# Editing a minibinder against CoaBC

The target is the coenzyme A biosynthesis bifunctional protein CoaBC from Actinomycetes.

Target sequence: MLHEINLHANRIVLVACGGAAVINLPGWIYALNHLTKDIELEVVLTHSAERLVSKNALTTVLEKTPYTDADLFSHEGKVLHRHLAEWPDFIIVAPLTLNTLSKSALLIADTLATSILTMTSAPVYAALSFPERLNRNPTLTEYKEKLQKRKWMMFNQREALALATKTTEKSGMMDFYNLLLQISNCRSTQEI

Starting binder: RYRELVEEAIEEMFAYIEKNDVDVSPSDFEFWIALIYESPNDPDLIKENVDDFKEFVEEKKKQ

Backbone model:
């Protein structure tokens, strides 16, 4: 039986990247809507995430249209990424791919998601979704340190079946429910 | 309306778990909810996904 989770926040932006776990995104939105109270949620999809989950399914569960790069090029695109960067109390990045991590660390703002993530001063809670062995790469360590100085918290991979190799390794995103519990714990212990 | 059909299907899934007293993990449940929302707008296809969930629950009972 799932328990109600207090995130100590009212406004959340969820940025979804193209990790395999993103197929569960409608279920994650359902969990946010039913396990938390008094939240407003905006969802942003990377191009890769769009290829893995339908906007129609997301619109149905979210009851509004998730944002994509198409919105960046609209009449209000410039205002949109500033709004989504400044509006939330915190941002969730789930899954976080190596591509998005690297662009964020280097301040590359070439998509809606990376424009939000490079501009925001809000805390970012990110669930890693790439092979854990890459954590030993010194360049990745450097990038993670840059992001940590910008109020990012990154949550390690869990064991999952790697589709390309048909083997298990720590490359899967942690359970979204457990991610919410971790965020709740982090925020409840913060001195504000 | 499609949203109503999906929500009724999800309620049926919850009722089935509760009636059978089966412990379904959060990640498994999130996967099945996602599958329901990805269903075509066809009551028969939505019902097939609910029936598949029920088979999943029955297999859990054997373990």
């Amino acid at each position: 039986m799932l328990h109600e989770i207090n995130l100590h926040a009212n406004r959340i932006v969820l940025v979804a990247c193209g990790g395999a776990a993103v197929i569960n995104l409608p279920g994650w939105i359902y969990a946010l809507n039913h396990l938390t109270k008094d939240i407003e949620l905006e969802v942003v999809l990377t191009h890769s995430a769009e290829r893995l989950v339908s906007k129609n399914a997301l619109t149905t569960v979210l009851e509004k249209t998730p944002y994509t790069d198409a919105d960046l090029f609209s009449h209000e695109g410039k205002v949109l990424h500033r709004h989504l960067a400044e509006w939330p109390d915190f941002i969730i990045v789930a899954p976080l791919t190596l591509n998005t991590l690297s662009k964020s660390a280097l301040l590359i703002a070439d998509t809606l998601a990376t424009s939000i993530l490079t501009m925001t001063s809000a805390p970012v809670y990110a669930a890693l979704s790439f092979p854990e062995r890459l954590n030993r790469n010194p360049t990745l360590t450097e990038y993670k340190e840059k992001l940590q100085k910008r109020k990012w918290m990154m949550f390690n991979q869990r064991e999952a079946l790697a589709l390309a190799t048909k083997t298990t390794e720590k490359s899967g995103m942690m359970d979204f429910y457990n991610l919410l519990l971790q965020i709740s714990n982090c925020r409840s212990t913060q001195e504000i | 309306r499609y949203r109503e059909l999906v929500e009724e299907a999800i309620e049926e899934m919850f009722a089935y778990i509760e009636k059978n007293d089966v412990d379904v993990s959060p990640s498994d449940f999130e996967f099945w909810i996602a599958l329901i929302y990805e269903s075509p707008n066809d009551p028969d296809l939505i019902k097939e996904n609910v029936d598949d969930f029920k088979e999943f629950v029955e297999e859990k009972k054997k373990q």

All structures and outcomes here are computed rather than measured, with each predicted complex scored at its interface.

## R3K and S27G

The first step edits binder R3, in helix 1, which lies against target T60 and E63 and hydrogen-bonds to the T60 backbone, and binder S27, in helix 2, which grazes target R158 and D175.

The variant is predicted to bind far better and becomes the reference, the design on which further edits are made. K3 loses the hydrogen bond but keeps both neighbours and forms a salt bridge with E63, while the G27 backbone hydrogen-bonds to D175. Either gain could explain the result, which comes despite binder E30 approaching the like-charged D175.

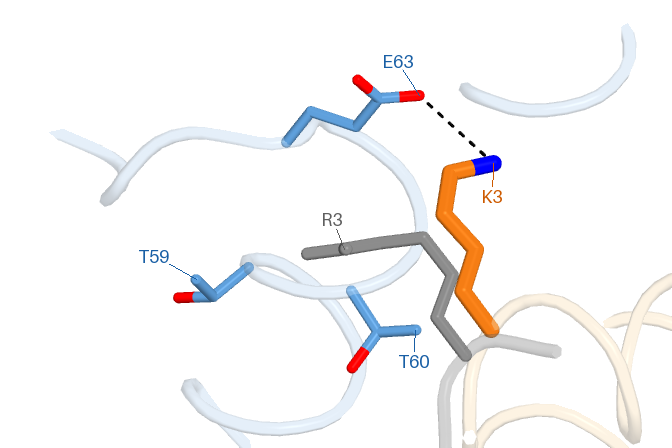
R3K beside target T59, T60 and E63, with the old side chain gray, the new one orange and target residues blue. Each close-up shows one of several predicted models, with close polar atoms joined by dashes; only those that persist from model to model count as bonds in the text.

## Y2W and F14L

In binder helix 1, Y2 rests on target T60, and F14 on target M1 and Y30. With Y2W and F14L, the modelled interface deteriorates. W2 still meets T60, but L14 hardly reaches Y30, and binder K3 loses its packing against target E63. New contacts from binder F29 to target L2 and Y30 apparently do not compensate.

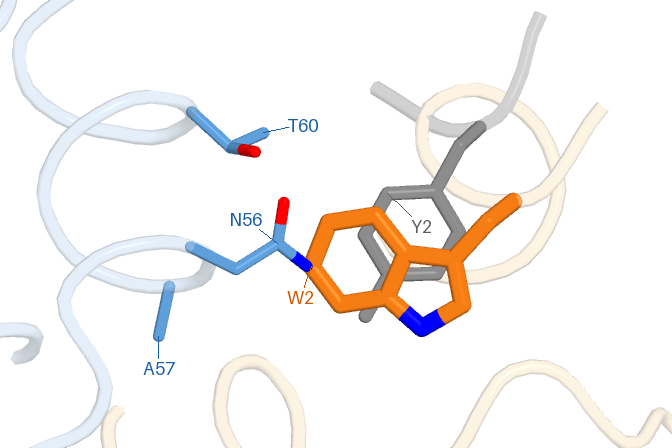
Y2W beside target N56, A57 and T60.

## E18L and E30Q

This step replaces two binder glutamates. E18 has no stable partner, whereas E30 hydrogen-bonds to target W28 and the backbone of F176 and Y177.

The pair is far inferior by the score, and the binder cannot be placed reliably. Glutamine may accept those hydrogen bonds less well than a carboxylate does, though E18L could also contribute.

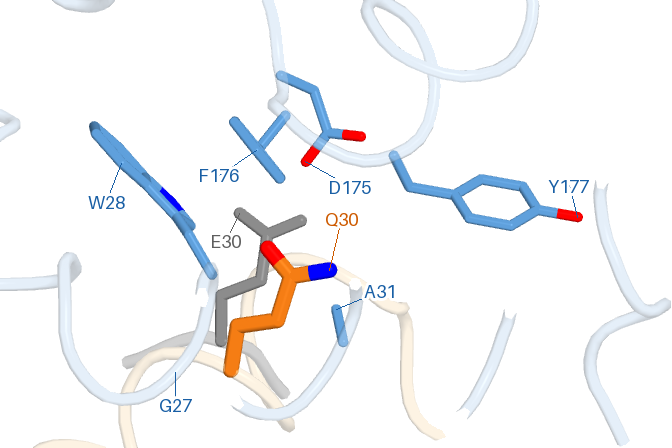
E30Q among target G27, W28, A31, D175, F176 and Y177.

## F14Y

F14Y adds a hydroxyl to the binder ring that touches target M1 and Y30. It underperforms in silico by a wide margin. Y14 retains only Y30. A polar group may be poorly accommodated here, but the contacts do not explain so large a drop.

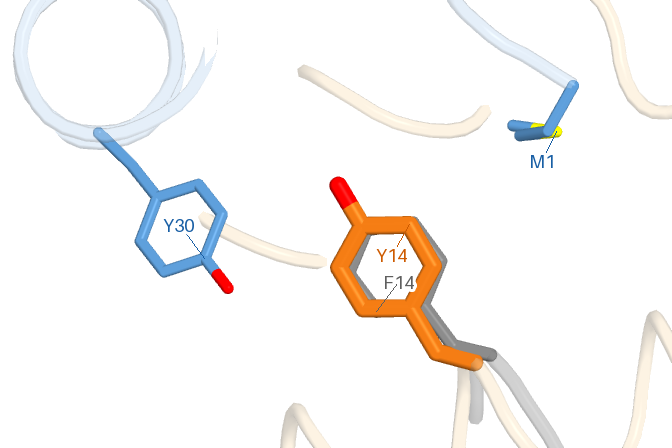
F14Y beside target M1 and Y30.

## K3S and F31E

K3S shortens the binder lysine that meets target T60 and pairs with E63, while F31E puts an acid where the binder brushes target N24. Predicted binding is far worse, and no dependable arrangement emerges. Serine cannot form the salt bridge, a plausible cause that cannot be separated from the added charge at position 31.

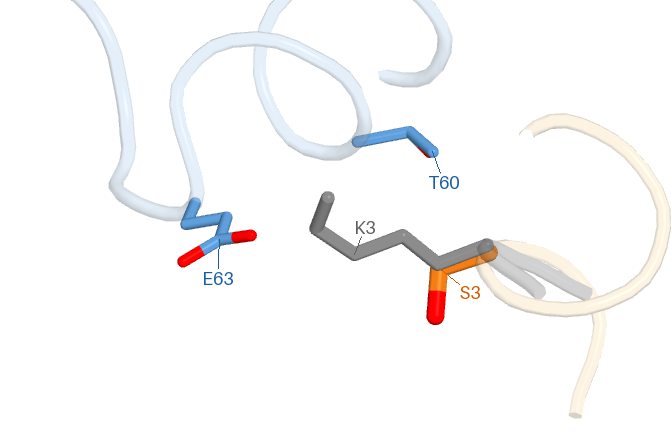
K3S beside target T60 and E63.

## I10M

Binder I10, in helix 1, sits against target Y30. With methionine there, the design is predicted to bind worse. M10 keeps that contact and binder F29 gains target L2, but binder Y2 and K3 lose their packing on the target's T60/E63 patch. The longer side chain may nudge the start of the helix away.

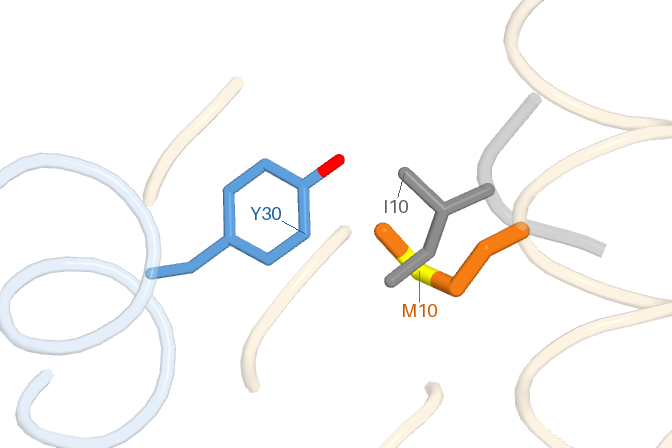
I10M beside target Y30.

## E38T

Binder E38, in helix 2, hydrogen-bonds to the backbone of target S54 and leans on A57. E38T outperforms the reference in silico and is carried forward.

T38 only skims target P26, S54 and A57, while binder F29 gains contact with target L2. Removing a charge may lower the cost of shedding water here, although the local contacts offer no clear explanation.

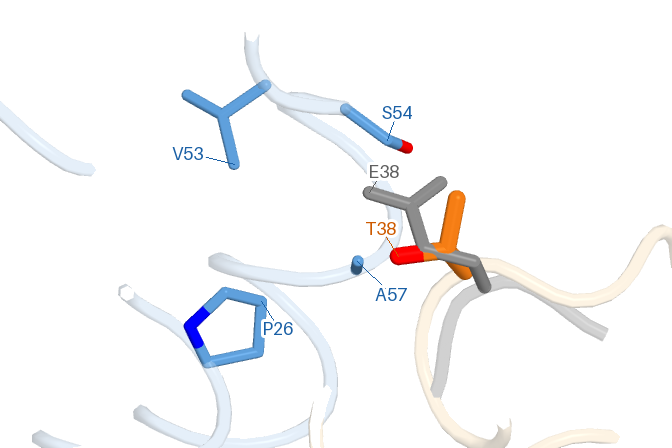
E38T near target P26, V53, S54 and A57.

## F29Y and A34S

Both edits add hydroxyls to binder helix 2, where F29 touches target L2 and A34 touches target N24 and P26. The modelled interface improves, making this the new reference.

Those contacts persist, and S34 adds hydrogen bonds to the backbone of target N24 and G27. Serine seems small enough to fit while satisfying polar backbone groups, but neither edit is tested alone.

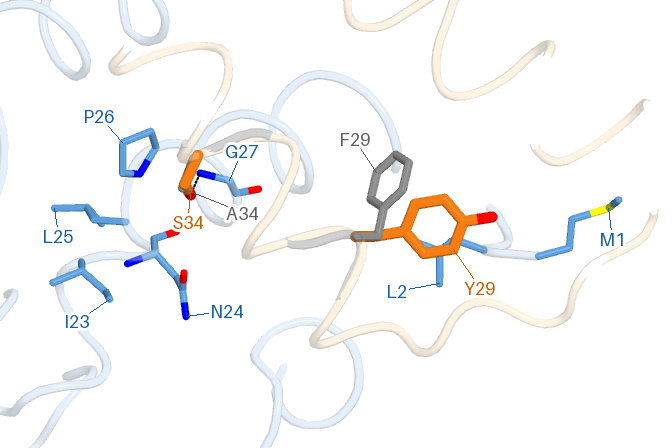
A34S and F29Y with target M1, L2 and I23 through G27.

## Y2L and I10V

This step shrinks binder Y2, which contacts target T60, and binder I10, which contacts target Y30. The result is inferior by the score. V10 still reaches Y30, but L2 of the binder has no lasting partner. Binder K3 and Y37 also lose packing on target T60 and P26, respectively, which probably outweighs a new contact between binder P40 and T60.

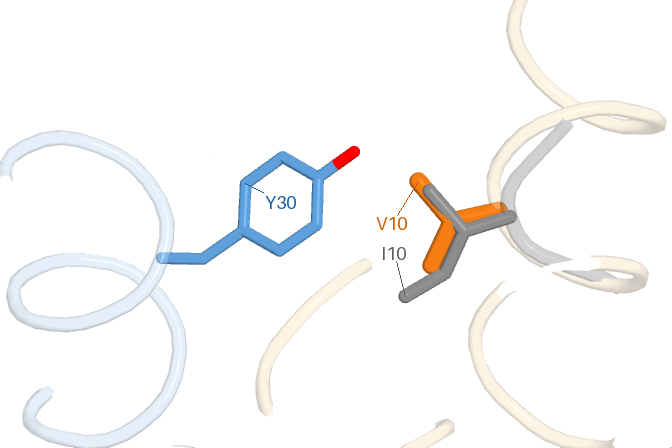
I10V beside target Y30.

## S34N and Y37M

S34N enlarges the binder serine bonded to the backbone of target N24 and G27. Y37M replaces the binder ring spanning target P26, Y30, T60 and V61. The modelled interface deteriorates sharply, leaving no trustworthy placement. Asparagine may crowd the backbone, methionine may cover the patch less fully than a ring, or both.

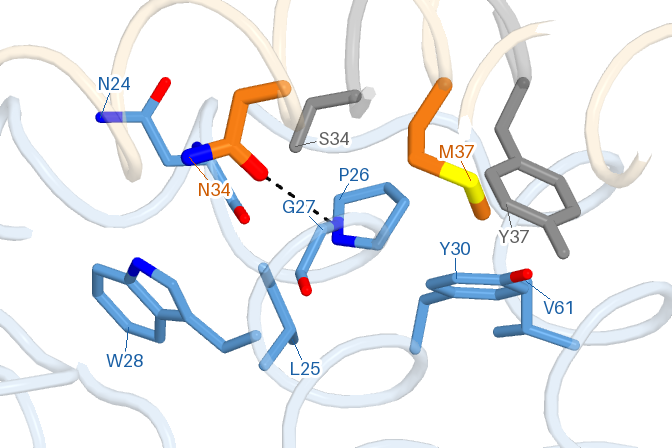
S34N and Y37M with target N24 through W28, Y30 and V61.

## I10V

Here I10V is made alone, trimming the binder side chain that faces target Y30. Predicted binding is about the same, and the reference stays. V10 keeps its contact, although binder Y37 again loses target P26. This suggests that the earlier decline with Y2L and I10V depends on Y2L.

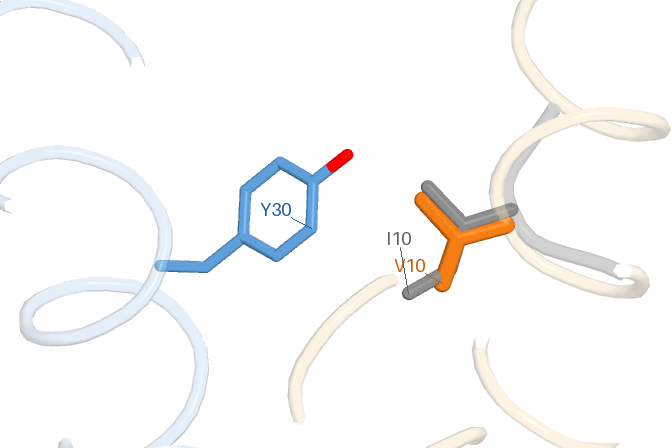
I10V next to target Y30.

## F31R and K47R

Arginine replaces binder F31, which just reaches target N24, and binder K47, a helix 3 residue with no persistent target contact. The variant is roughly level by the score and is not kept. Neither arginine adds a firm contact, consistent with both positions lying outside the core interface.

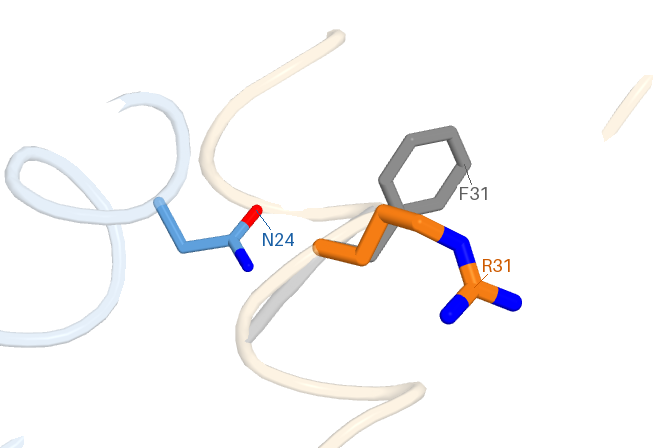
F31R beside target N24.

## F31R

This step changes only binder F31, with its marginal contact to target N24. The modelled interface holds about steady, so the reference is retained. R31 brushes target I23 and N24, probably too lightly to matter.

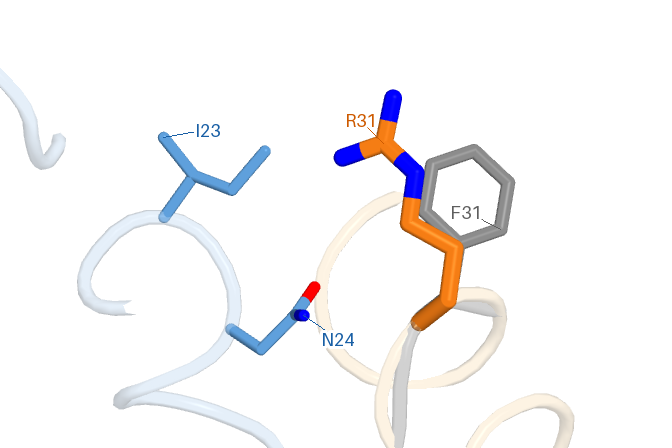
F31R beside target I23 and N24.

## E30K

Binder E30 hydrogen-bonds to target W28 and the backbone of F176 and Y177, yet lies near the target's acidic D175. E30K reverses its charge.

The variant is predicted to bind far worse, with no reliable bound arrangement. Lysine cannot accept hydrogen bonds from indole or backbone NH groups, a loss that likely exceeds any attraction to D175.

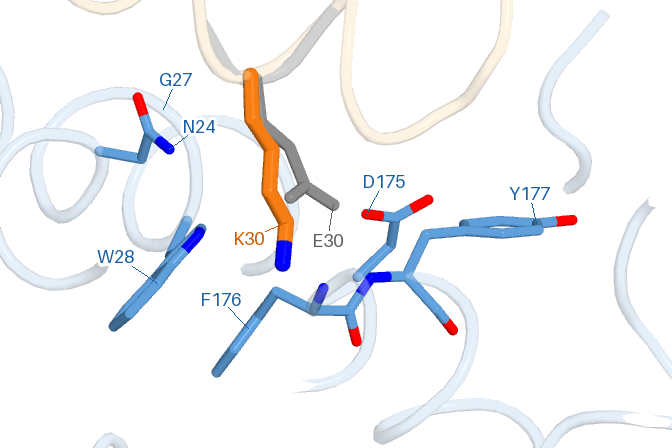
E30K laid onto the reference pose, among target N24, G27, W28, D175, F176 and Y177.

## P26F and E30A

P26F enlarges a binder residue touching target L2 and Y177, while E30A removes the binder carboxylate bonded to target W28, F176 and Y177. Together they underperform in silico.

The binder shifts. F26 keeps the proline's partners and adds target W28, A31 and F176, while A30 meets only target G27. Binder G27 loses its bond to target D175, and binder Y29 and Y37 lose target L2 and P26, respectively. The new ring may partly replace the glutamate, which could explain a milder decline than in the other position 30 variants.

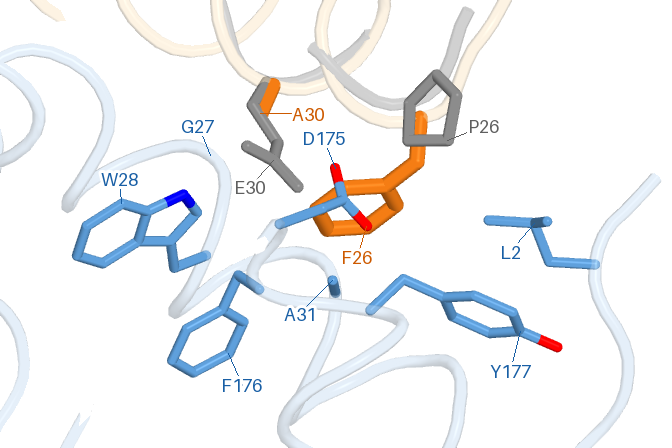
P26F and E30A with target L2, G27, W28, A31, D175, F176 and Y177.

## The design with R3K, S27G, F29Y, A34S and E38T

The best design carries these five edits. Its interface is modelled with confidence, and it is predicted to bind far better than the start.

Final binder: RYKELVEEAIEEMFAYIEKNDVDVSPGDYEFWISLIYTSPNDPDLIKENVDDFKEFVEEKKKQ

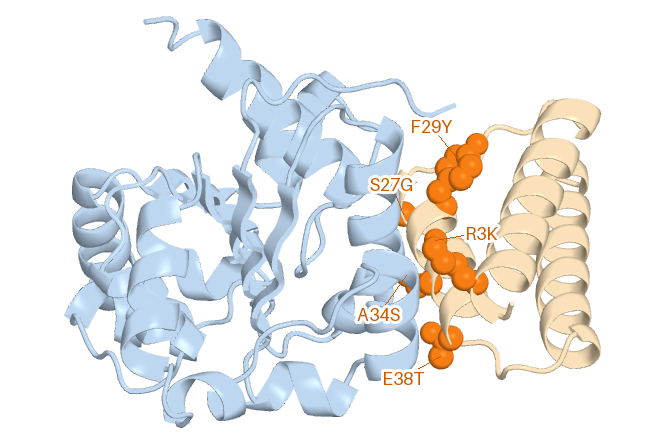
The final complex, with the target pale blue, the binder pale orange and side chains that differ from the start as orange spheres.

## What the predictions favor

On binder helix 2, the predictions favor glutamate at 30 to accept hydrogen bonds from target W28 and the F176/Y177 backbone, despite nearby D175. They also favor small residues that hydrogen-bond to the target, glycine at 27 and serine at 34, though each arrives with another edit. Binder Y29 covers target L2, binder I33 and Y37 lie against target Y30, and threonine is preferred to glutamate at 38.

On binder helix 1, the favored set is tyrosine at 2 against target T60, lysine at 3 paired with target E63, and, facing target Y30, isoleucine or valine at 10 and phenylalanine at 14. Peripheral binder positions 31 and 47 tolerate arginine.

The clearest edits to avoid are E30K, F14Y and I10M, each unfavorable alone. Paired edits also caution against removing the binder's charges at 3 and 30 or its aromatic rings at 2, 14 and 37.